Interviewer: A phenylalanine sits amid the hydrophobic strand residues of this site, with acidic residues nearby. The target is a putative restriction endonuclease domain-containing protein from Planktothrix serta, possibly just one domain of it.

Its sequence is: MADMKADIEVLDIYYYPDVIVTCDPRDREFQYFKRYPKLIIEVISPGTEGFDRGKKFEDYRHLDTLKEYVLIAQDRSSVECFRKNSEGLWVLYPYSSGQEIYLESLDFRCSINDIYEDVEFQVTT

The starting nanobody, numbered sequentially along its chain, is: QVQLVESGGGLVQAGGSLRLSCAASGFTISKAFNHWYRQAPGKEREWVAAINGRRGSTHYADSVKGRFTISRDNAKNTVYLQMNSLKPEDTAVYYCNVFTLGLSSGLGMYWGQGTQVTVSA

Predicted structure:
């Protein structure tokens, strides 16, 4: 199975997001990439967090259809949803243990605890 | 391999009832977020109902609240949509959707092929 790319055409670059969701009919014709996603989810590690939060997110914001960018931490119960509002501003909605995330682009709800079910975090000294 | 197979659609008169089924294979529905969507001709796909996670919490679009009930049978790995008091506006292709958003269980979104529901006046 080929990994699905996010094609940022104006920048001539690709990324491989952990989840990419599109409802745009124009994306039906592309087998290995999507250009018009409404949601991107990245699972972040300590080694990639700076890039995923910084440059990668900056590049993804060139995708005019993108409404939500979600970061799921691997080392703690932390999920951050960046959501584009009607004024074009990106607003951060943080979620942690005991909370329920809402993904407005999908009208989707789930518990943060369910995302982290059976996950053990390593304690660093 | 994840597969979702919808059934139970058909033609029904306004005021009638139908029960849709979504049989899942390749994953466990009790650990997933299960949705019904629908798409009428010429319209965008719209969300209808959800049953989520191990707790099985249910959610409904305002247009179907009180008329539709989502449920699941974990032993049969099947999600249901009971549709009562059907209206012509409910005419659409109904899609089963599974969204897995778990770090240990995997991330992904899967769709069934759809089942046609037609409500005549």
């Amino acid at each position: 199975m080929a990994d699905m790319k996010a094609d940022i055409e104006v920048l001539d670059i690709y990324y491989y997001p952990d989840v990419i969701v599109t409802c745009d009919p124009r994306d039906r014709e592309f087998q290995y990439f999507k250009r018009y996603p409404k949601l991107i989810i990245e699972v972040i590690s300590p080694g990639t967090e700076g890039f995923d939060r910084g440059k990668k997110f900056e590049d993804y914001r060139h995708l005019d259809t993108l409404k939500e960018y979600v970061l799921i931490a691997q080392d703690r119960s932390s999920v951050e949803c960046f959501r584009k509002n009607s004024e074009g501003l990106w607003v951060l909605y943080p979620y942690s243990s005991g909370q329920e995330i809402y993904l407005e682009s999908l009208d989707f709800r789930c518990s943060i605890n369910d995302i982290y079910e059976d996950v053990e975090f390593q304690v660093t000294t | 391999q994840v597969q979702l197979v919808e059934s139970g659609g058909g033609l029904v008169q306004a005021g009638g009832s139908l029960r849709l089924s979504c049989a899942a294979s390749g994953f466990t529905i009790s650990k997933a977020f299960n949705h019904w969507y629908r798409q009428a001709p010429g319209k965008e796909r719209e969300w209808v109902a959800a049953i989520n996670g191990r707790r099985g919490s249910t959610h409904y679009a305002d247009s179907v609240k009180g008329r539709f009930t989502i449920s699941r049978d974990n032993a049969k790995n099947t999600v249901y949509l009971q549709m009562n008091s059907l209206k012509p506006e409910d005419t659409a292709v109904y899609y089963c959707n599974v969204f897995t958003l778990g770090l240990s269980s995997g991330l992904g979104m899967y769709w069934g092929q759809g089942t046609q529901v037609t409500v005549s006046a």

How do the two meet?

Designer: The binder's F33, H35, F99 and L101 gather around that phenylalanine, the target's F108. Further along CDR3, L103 and L107 cover the target's V43, while R54 in CDR2 pairs with its E117. Every structure here, and every gain, loss or tie, is a computational estimate rather than a measurement.

Interviewer: What does N52->S in the binder's CDR2 do?

Designer: Predicted binding is essentially unchanged, so the starting design stays. N52 hydrogen-bonds to the backbone of the target's R109, whereas the shorter serine makes no lasting contact. The binder's S104 also loses a hydrogen bond, but its F99 reaches the target's I41, which may compensate.

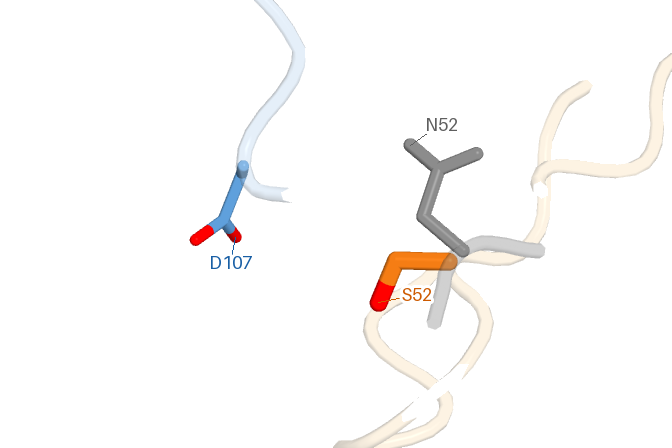
N52->S near the target's D107, with the old side chain gray, the new one orange and target residues blue. Dashes in these pictures mark polar contacts in a single prediction; the text counts only contacts that most of the models share.

Interviewer: And R54->K, in the same loop?

Designer: The calculation has no real preference, and arginine stays. R54 forms a salt bridge with the target's E117. Lysine keeps the charge, but this design cannot be placed reliably, so whether the bridge survives is unclear.

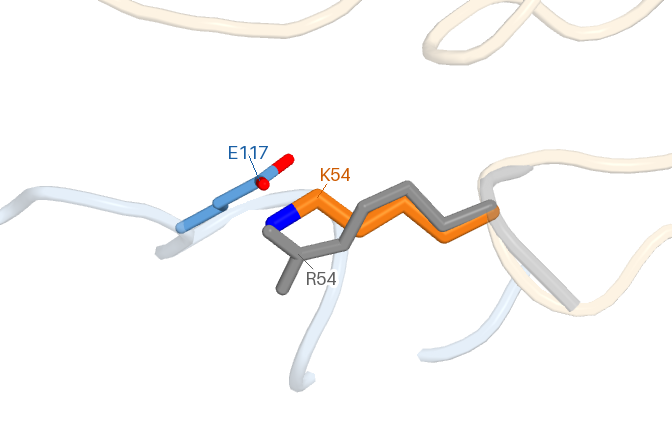
R54->K laid onto the earlier pose, beside the target's E117.

Interviewer: What about T58->I in CDR2 with G102->S in CDR3?

Designer: The pair is predicted to boost binding, and this becomes the best design so far. Position 58 has no stable target contact either way, and 102 still only grazes the target's D114 and I115. The pose shifts: the binder's K31 and R54 gain salt bridges to E117 and D114 respectively, while its H35, Y37 and N52 lose contacts. The new charge pairs may help, but neither mutation can be credited alone.

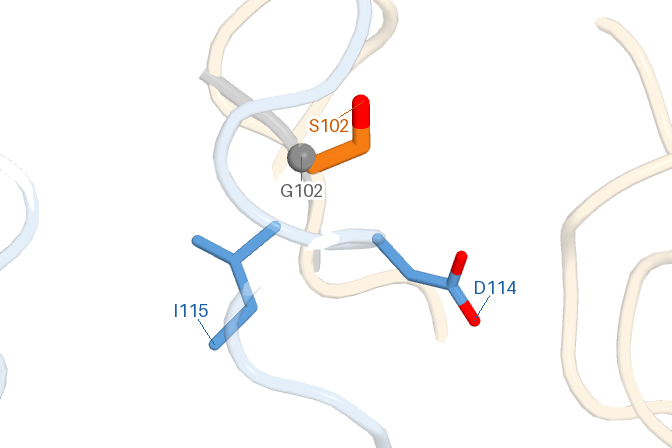
G102->S beside the target's D114 and I115.

Interviewer: How does F99->I in CDR3 compare with that?

Designer: It is expected to be a weaker binder. F99 lies against the target's I41, L103, L106 and F108, and with isoleucine the pose becomes uncertain. A smaller, branched side chain probably cannot span that hydrophobic patch.

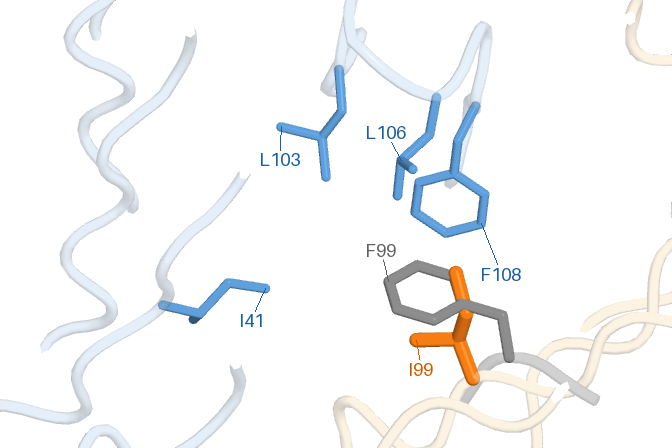
F99->I with the target's I41, L103, L106 and F108.

Interviewer: Suppose F99->W comes with L107->F, also in CDR3?

Designer: That design is disfavored by the calculation. The original F99 covers the patch around the target's F108, and L107 touches its V43; the larger rings yield no dependable pose. Crowding is plausible, though either mutation could be responsible.

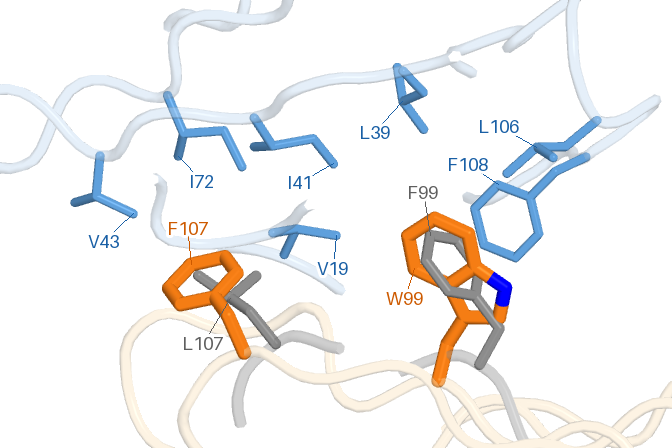
F99->W and L107->F among the target's V19, L39, I41, V43, I72, L106 and F108.

Interviewer: What happens with L107->S alone?

Designer: It is far less likely to bind, by the model. Leucine offers the target's V43 a nonpolar partner, while serine is short and polar, and no clear pose emerges.

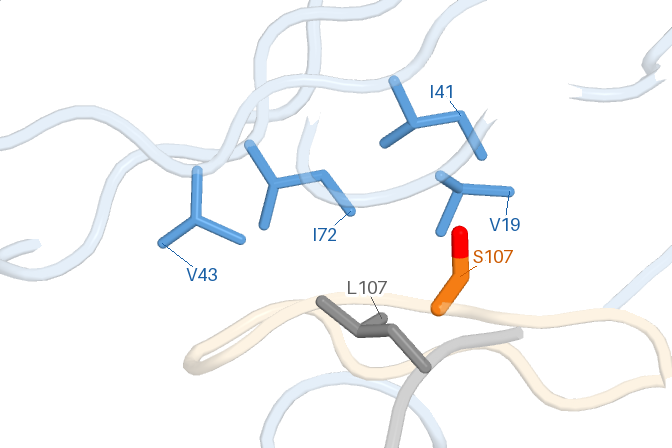
L107->S laid onto the earlier pose, near the target's V19, I41, V43 and I72.

Interviewer: And L107->A?

Designer: This is predicted to bind more weakly than the best design so far, again without a settled pose. The loss is smaller than with serine, suggesting that both reach and nonpolar character matter beside the target's V43. Leucine stays.

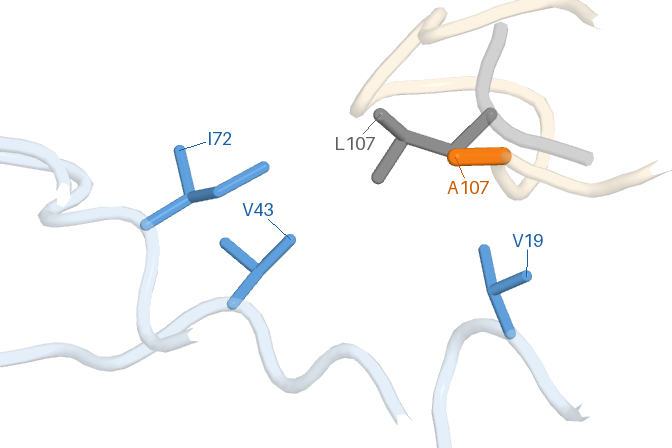
L107->A laid onto the earlier pose, near the target's V19, V43 and I72.

Interviewer: What does L103->A do in the binder's CDR3?

Designer: It is predicted to diminish binding sharply. The leucine nestles among the target's V43, I72 and Y116, and its backbone hydrogen-bonds to that of I115. Alanine could in principle keep that bond, yet the pose is unresolved, which points to the side chain as an anchor.

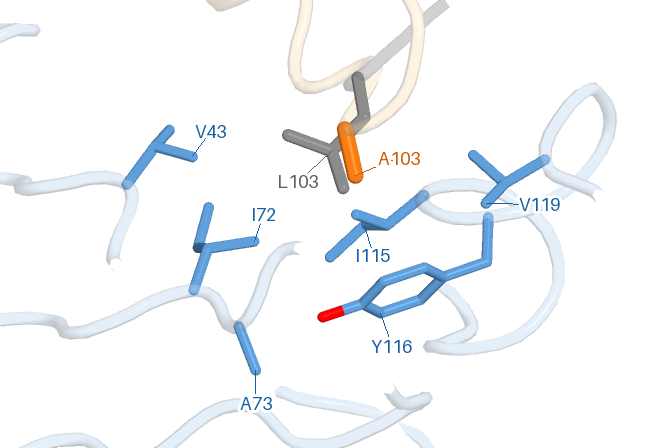
L103->A with the target's V43, I72, A73, I115, Y116 and V119.

Interviewer: How about L103->E?

Designer: The calculation disfavors it too, though less than alanine, and finds no convincing pose. Glutamate retains some of leucine's length, but would bring a charge into the target's hydrophobic pocket. The binder keeps L103.

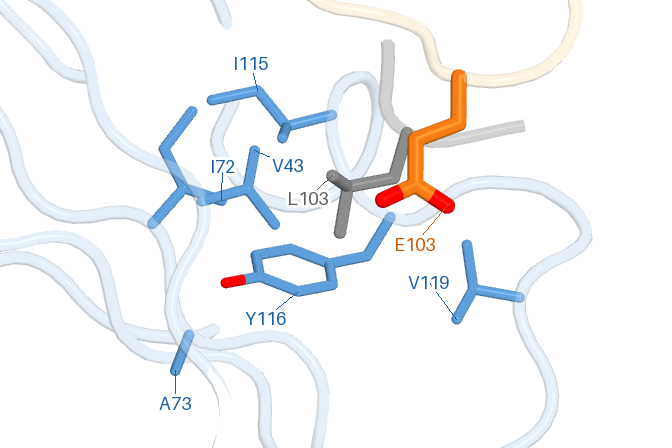
L103->E laid onto the earlier pose, with the target's V43, I72, A73, I115, Y116 and V119.

Interviewer: What comes of L101->F with G108->L, both in CDR3?

Designer: A much weaker binder is expected. L101 contacts the target's I72, F108, C110 and I115, and the binder's G108 just brushes its V19. With both enlarged, the binder has no trustworthy placement. Either could be at fault, so the pair says little about each.

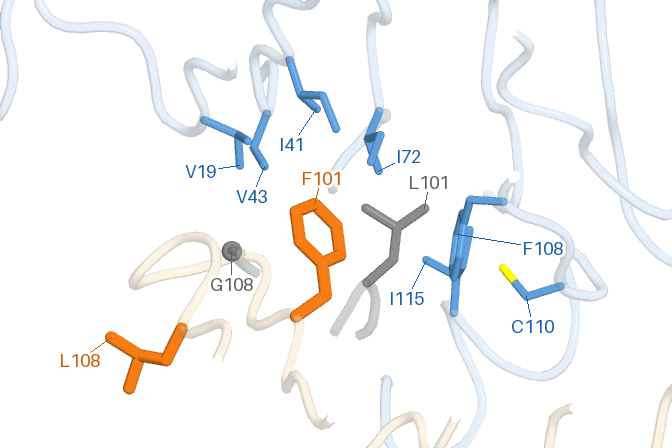
L101->F and G108->L among the target's V19, I41, V43, I72, F108, C110 and I115.

Interviewer: And F33->L in CDR1?

Designer: It is predicted to bind more tightly and becomes the best design so far. Leucine rests against the target's F108, as phenylalanine does. Elsewhere, the binder's K31 gains a salt bridge to D114 and its framework E44 gains one to R28, while R54 loses its bridge to E117. The smaller side chain may let the binder settle more comfortably.

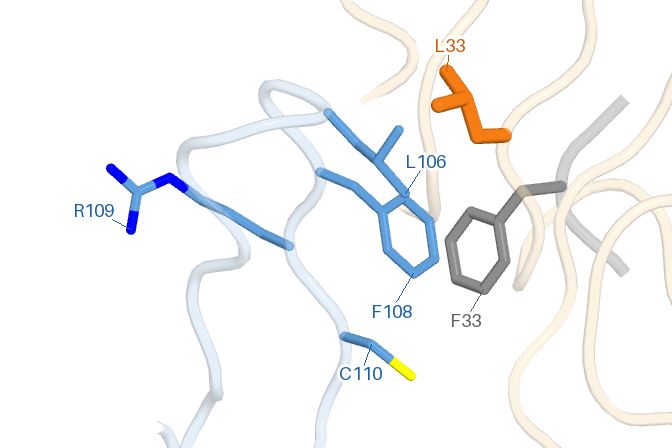
F33->L with the target's L106, F108, R109 and C110.

Interviewer: From there, what about L33->H with F99->Y?

Designer: The calculation strongly disfavors that design. Histidine touches the target's C110 instead of F108, and tyrosine keeps F108 but loses L39, I41, L103 and L106. The pose shifts and the binder's K31 loses its salt bridges, although R54 regains E117. Added polarity probably suits this patch poorly, but the two effects cannot be separated.

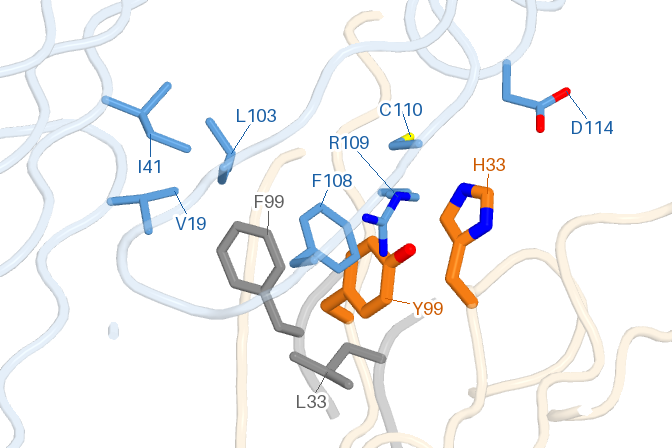
L33->H and F99->Y with the target's V19, I41, L103, F108, R109, C110 and D114.

Interviewer: What does L101->N do?

Designer: It is less likely to bind, by the model. Leucine lies against the target's F108, C110 and I115; asparagine instead hydrogen-bonds to the backbone of D114 and I115, in a different pose. Those bonds apparently do not repay the lost hydrophobic contact.

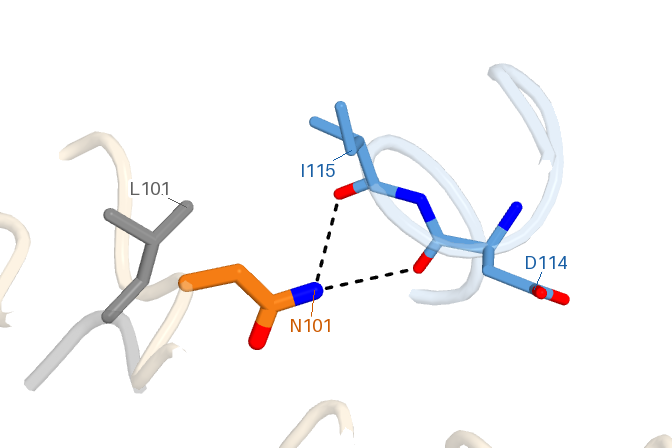
L101->N beside the target's D114 and I115, with the old binder laid onto the new pose.

Interviewer: And A32->M in CDR1?

Designer: Predicted binding holds about level, so alanine stays. Both residues merely skim the target's F108, so the extra length seems to add nothing. The binder's K31 loses its bridge to D114 at no evident cost.

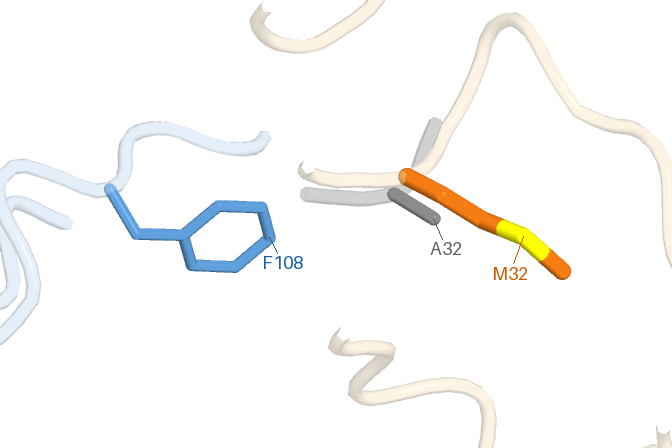
A32->M beside the target's F108.

Interviewer: What about the binder's G108->H?

Designer: That is predicted to diminish binding greatly, and the pose is left undetermined. Glycine scarcely meets the target's V19, so lost contact explains little. There may be no room for a bulky side chain, or the loop may need glycine's flexibility. Either would also fit the earlier design with leucine here.

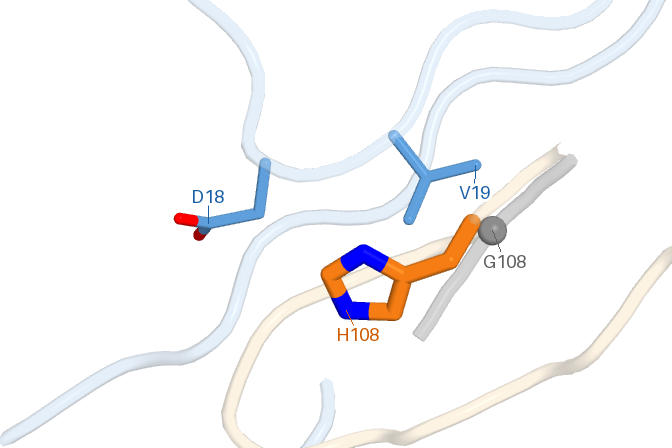
G108->H laid onto the earlier pose, near the target's D18 and V19.

Interviewer: How does N52->F fare?

Designer: It is expected to be a weaker binder. Asparagine now only grazes the target's D107, and the ring finds no lasting partner, perhaps being too bulky for this spot. The bridge from the binder's K31 to D114 goes too, but it also goes with A32->M, so that hardly explains the result.

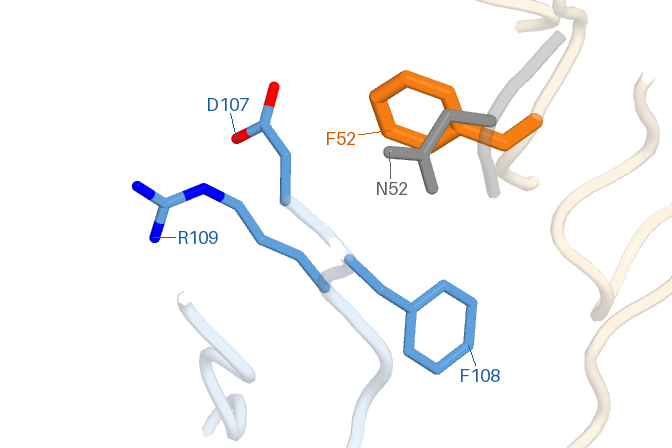
N52->F near the target's D107, F108 and R109.

Interviewer: And L33->A together with L101->F?

Designer: The calculation rates it about equal to the best design so far, which stays. Alanine still meets the target's F108, and F101 keeps leucine's partners while adding the target's I72, I101 and L103. The binder's F99 loses L39, and its K31 loses the bridge to D114. A ring can evidently fit at 101, perhaps helped by the smaller residue at 33, but more contact brings no predicted gain.

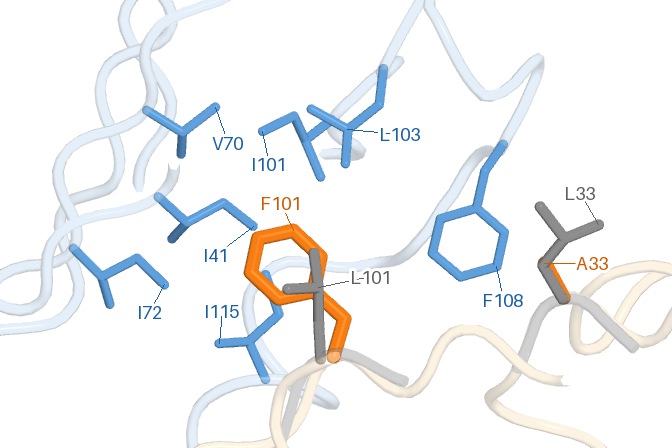
L33->A and L101->F among the target's I41, V70, I72, I101, L103, F108 and I115.

Interviewer: What does N52->S do in the present background?

Designer: Here it is predicted to bind more tightly, and it is kept. Serine lightly touches the target's F108 as well as D107, while the binder's L101 loses F108; these contacts do not explain the gain. In the starting design this mutation is neutral and costs a hydrogen bond to the target's R109. That bond is already absent here, so serine may have less to lose.

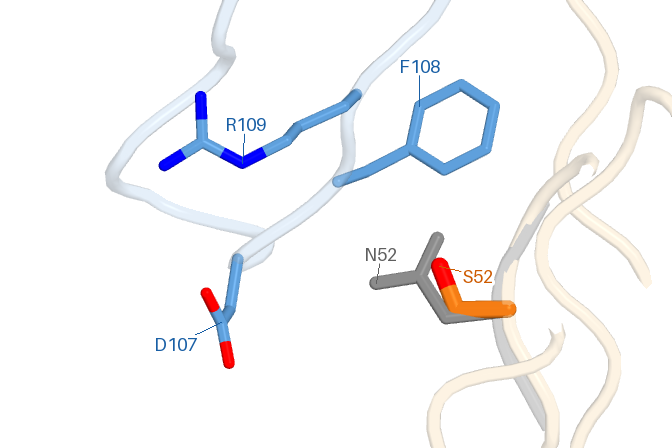
N52->S near the target's D107, F108 and R109.

Interviewer: Which design comes out best overall?

Designer: That last one, carrying F33->L, N52->S, T58->I and G102->S. It is expected to be a far stronger binder than the start, and its interface is modelled with confidence.

Its sequence is: QVQLVESGGGLVQAGGSLRLSCAASGFTISKALNHWYRQAPGKEREWVAAISGRRGSIHYADSVKGRFTISRDNAKNTVYLQMNSLKPEDTAVYYCNVFTLSLSSGLGMYWGQGTQVTVSA

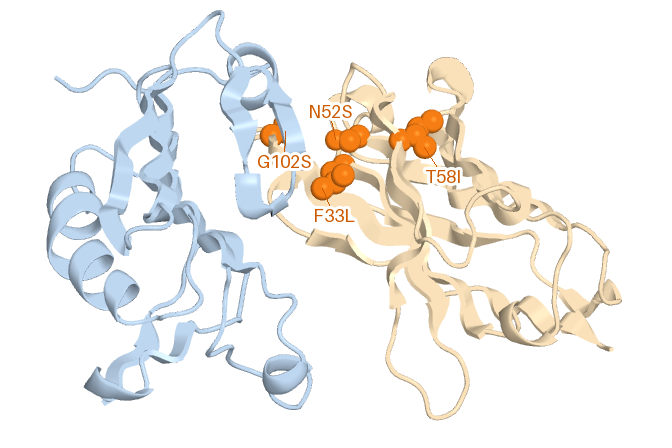
The final complex, with the target pale blue, the binder pale orange and the side chains that differ from the start as orange spheres.

Interviewer: So what does this target want from a binder?

Designer: The predictions favor a hydrophobic center supplied mainly by CDR3. The binder's F99 covers the target's L39, L103, L106 and F108. Its L103 fills the pocket of V43, I72, Y116 and V119, and its L107 lies by V19. Position 101 suits leucine, or phenylalanine when 33 is alanine. Outside CDR3, leucine is preferred to phenylalanine at 33, and serine suits 52 in the final background.

Around that center, the binder's K31, R54, R55 and E44 pair with the target's E117, D114, E100 and R28 respectively, although R55 also sits near the like-charged R109. Salt bridges come and go between designs, and appear less decisive than hydrophobic fit.

The predictions argue against shrinking the binder's F99, L103 or L107, putting polar side chains at 101, 103 or 107, and adding bulk at 52 or in place of G108.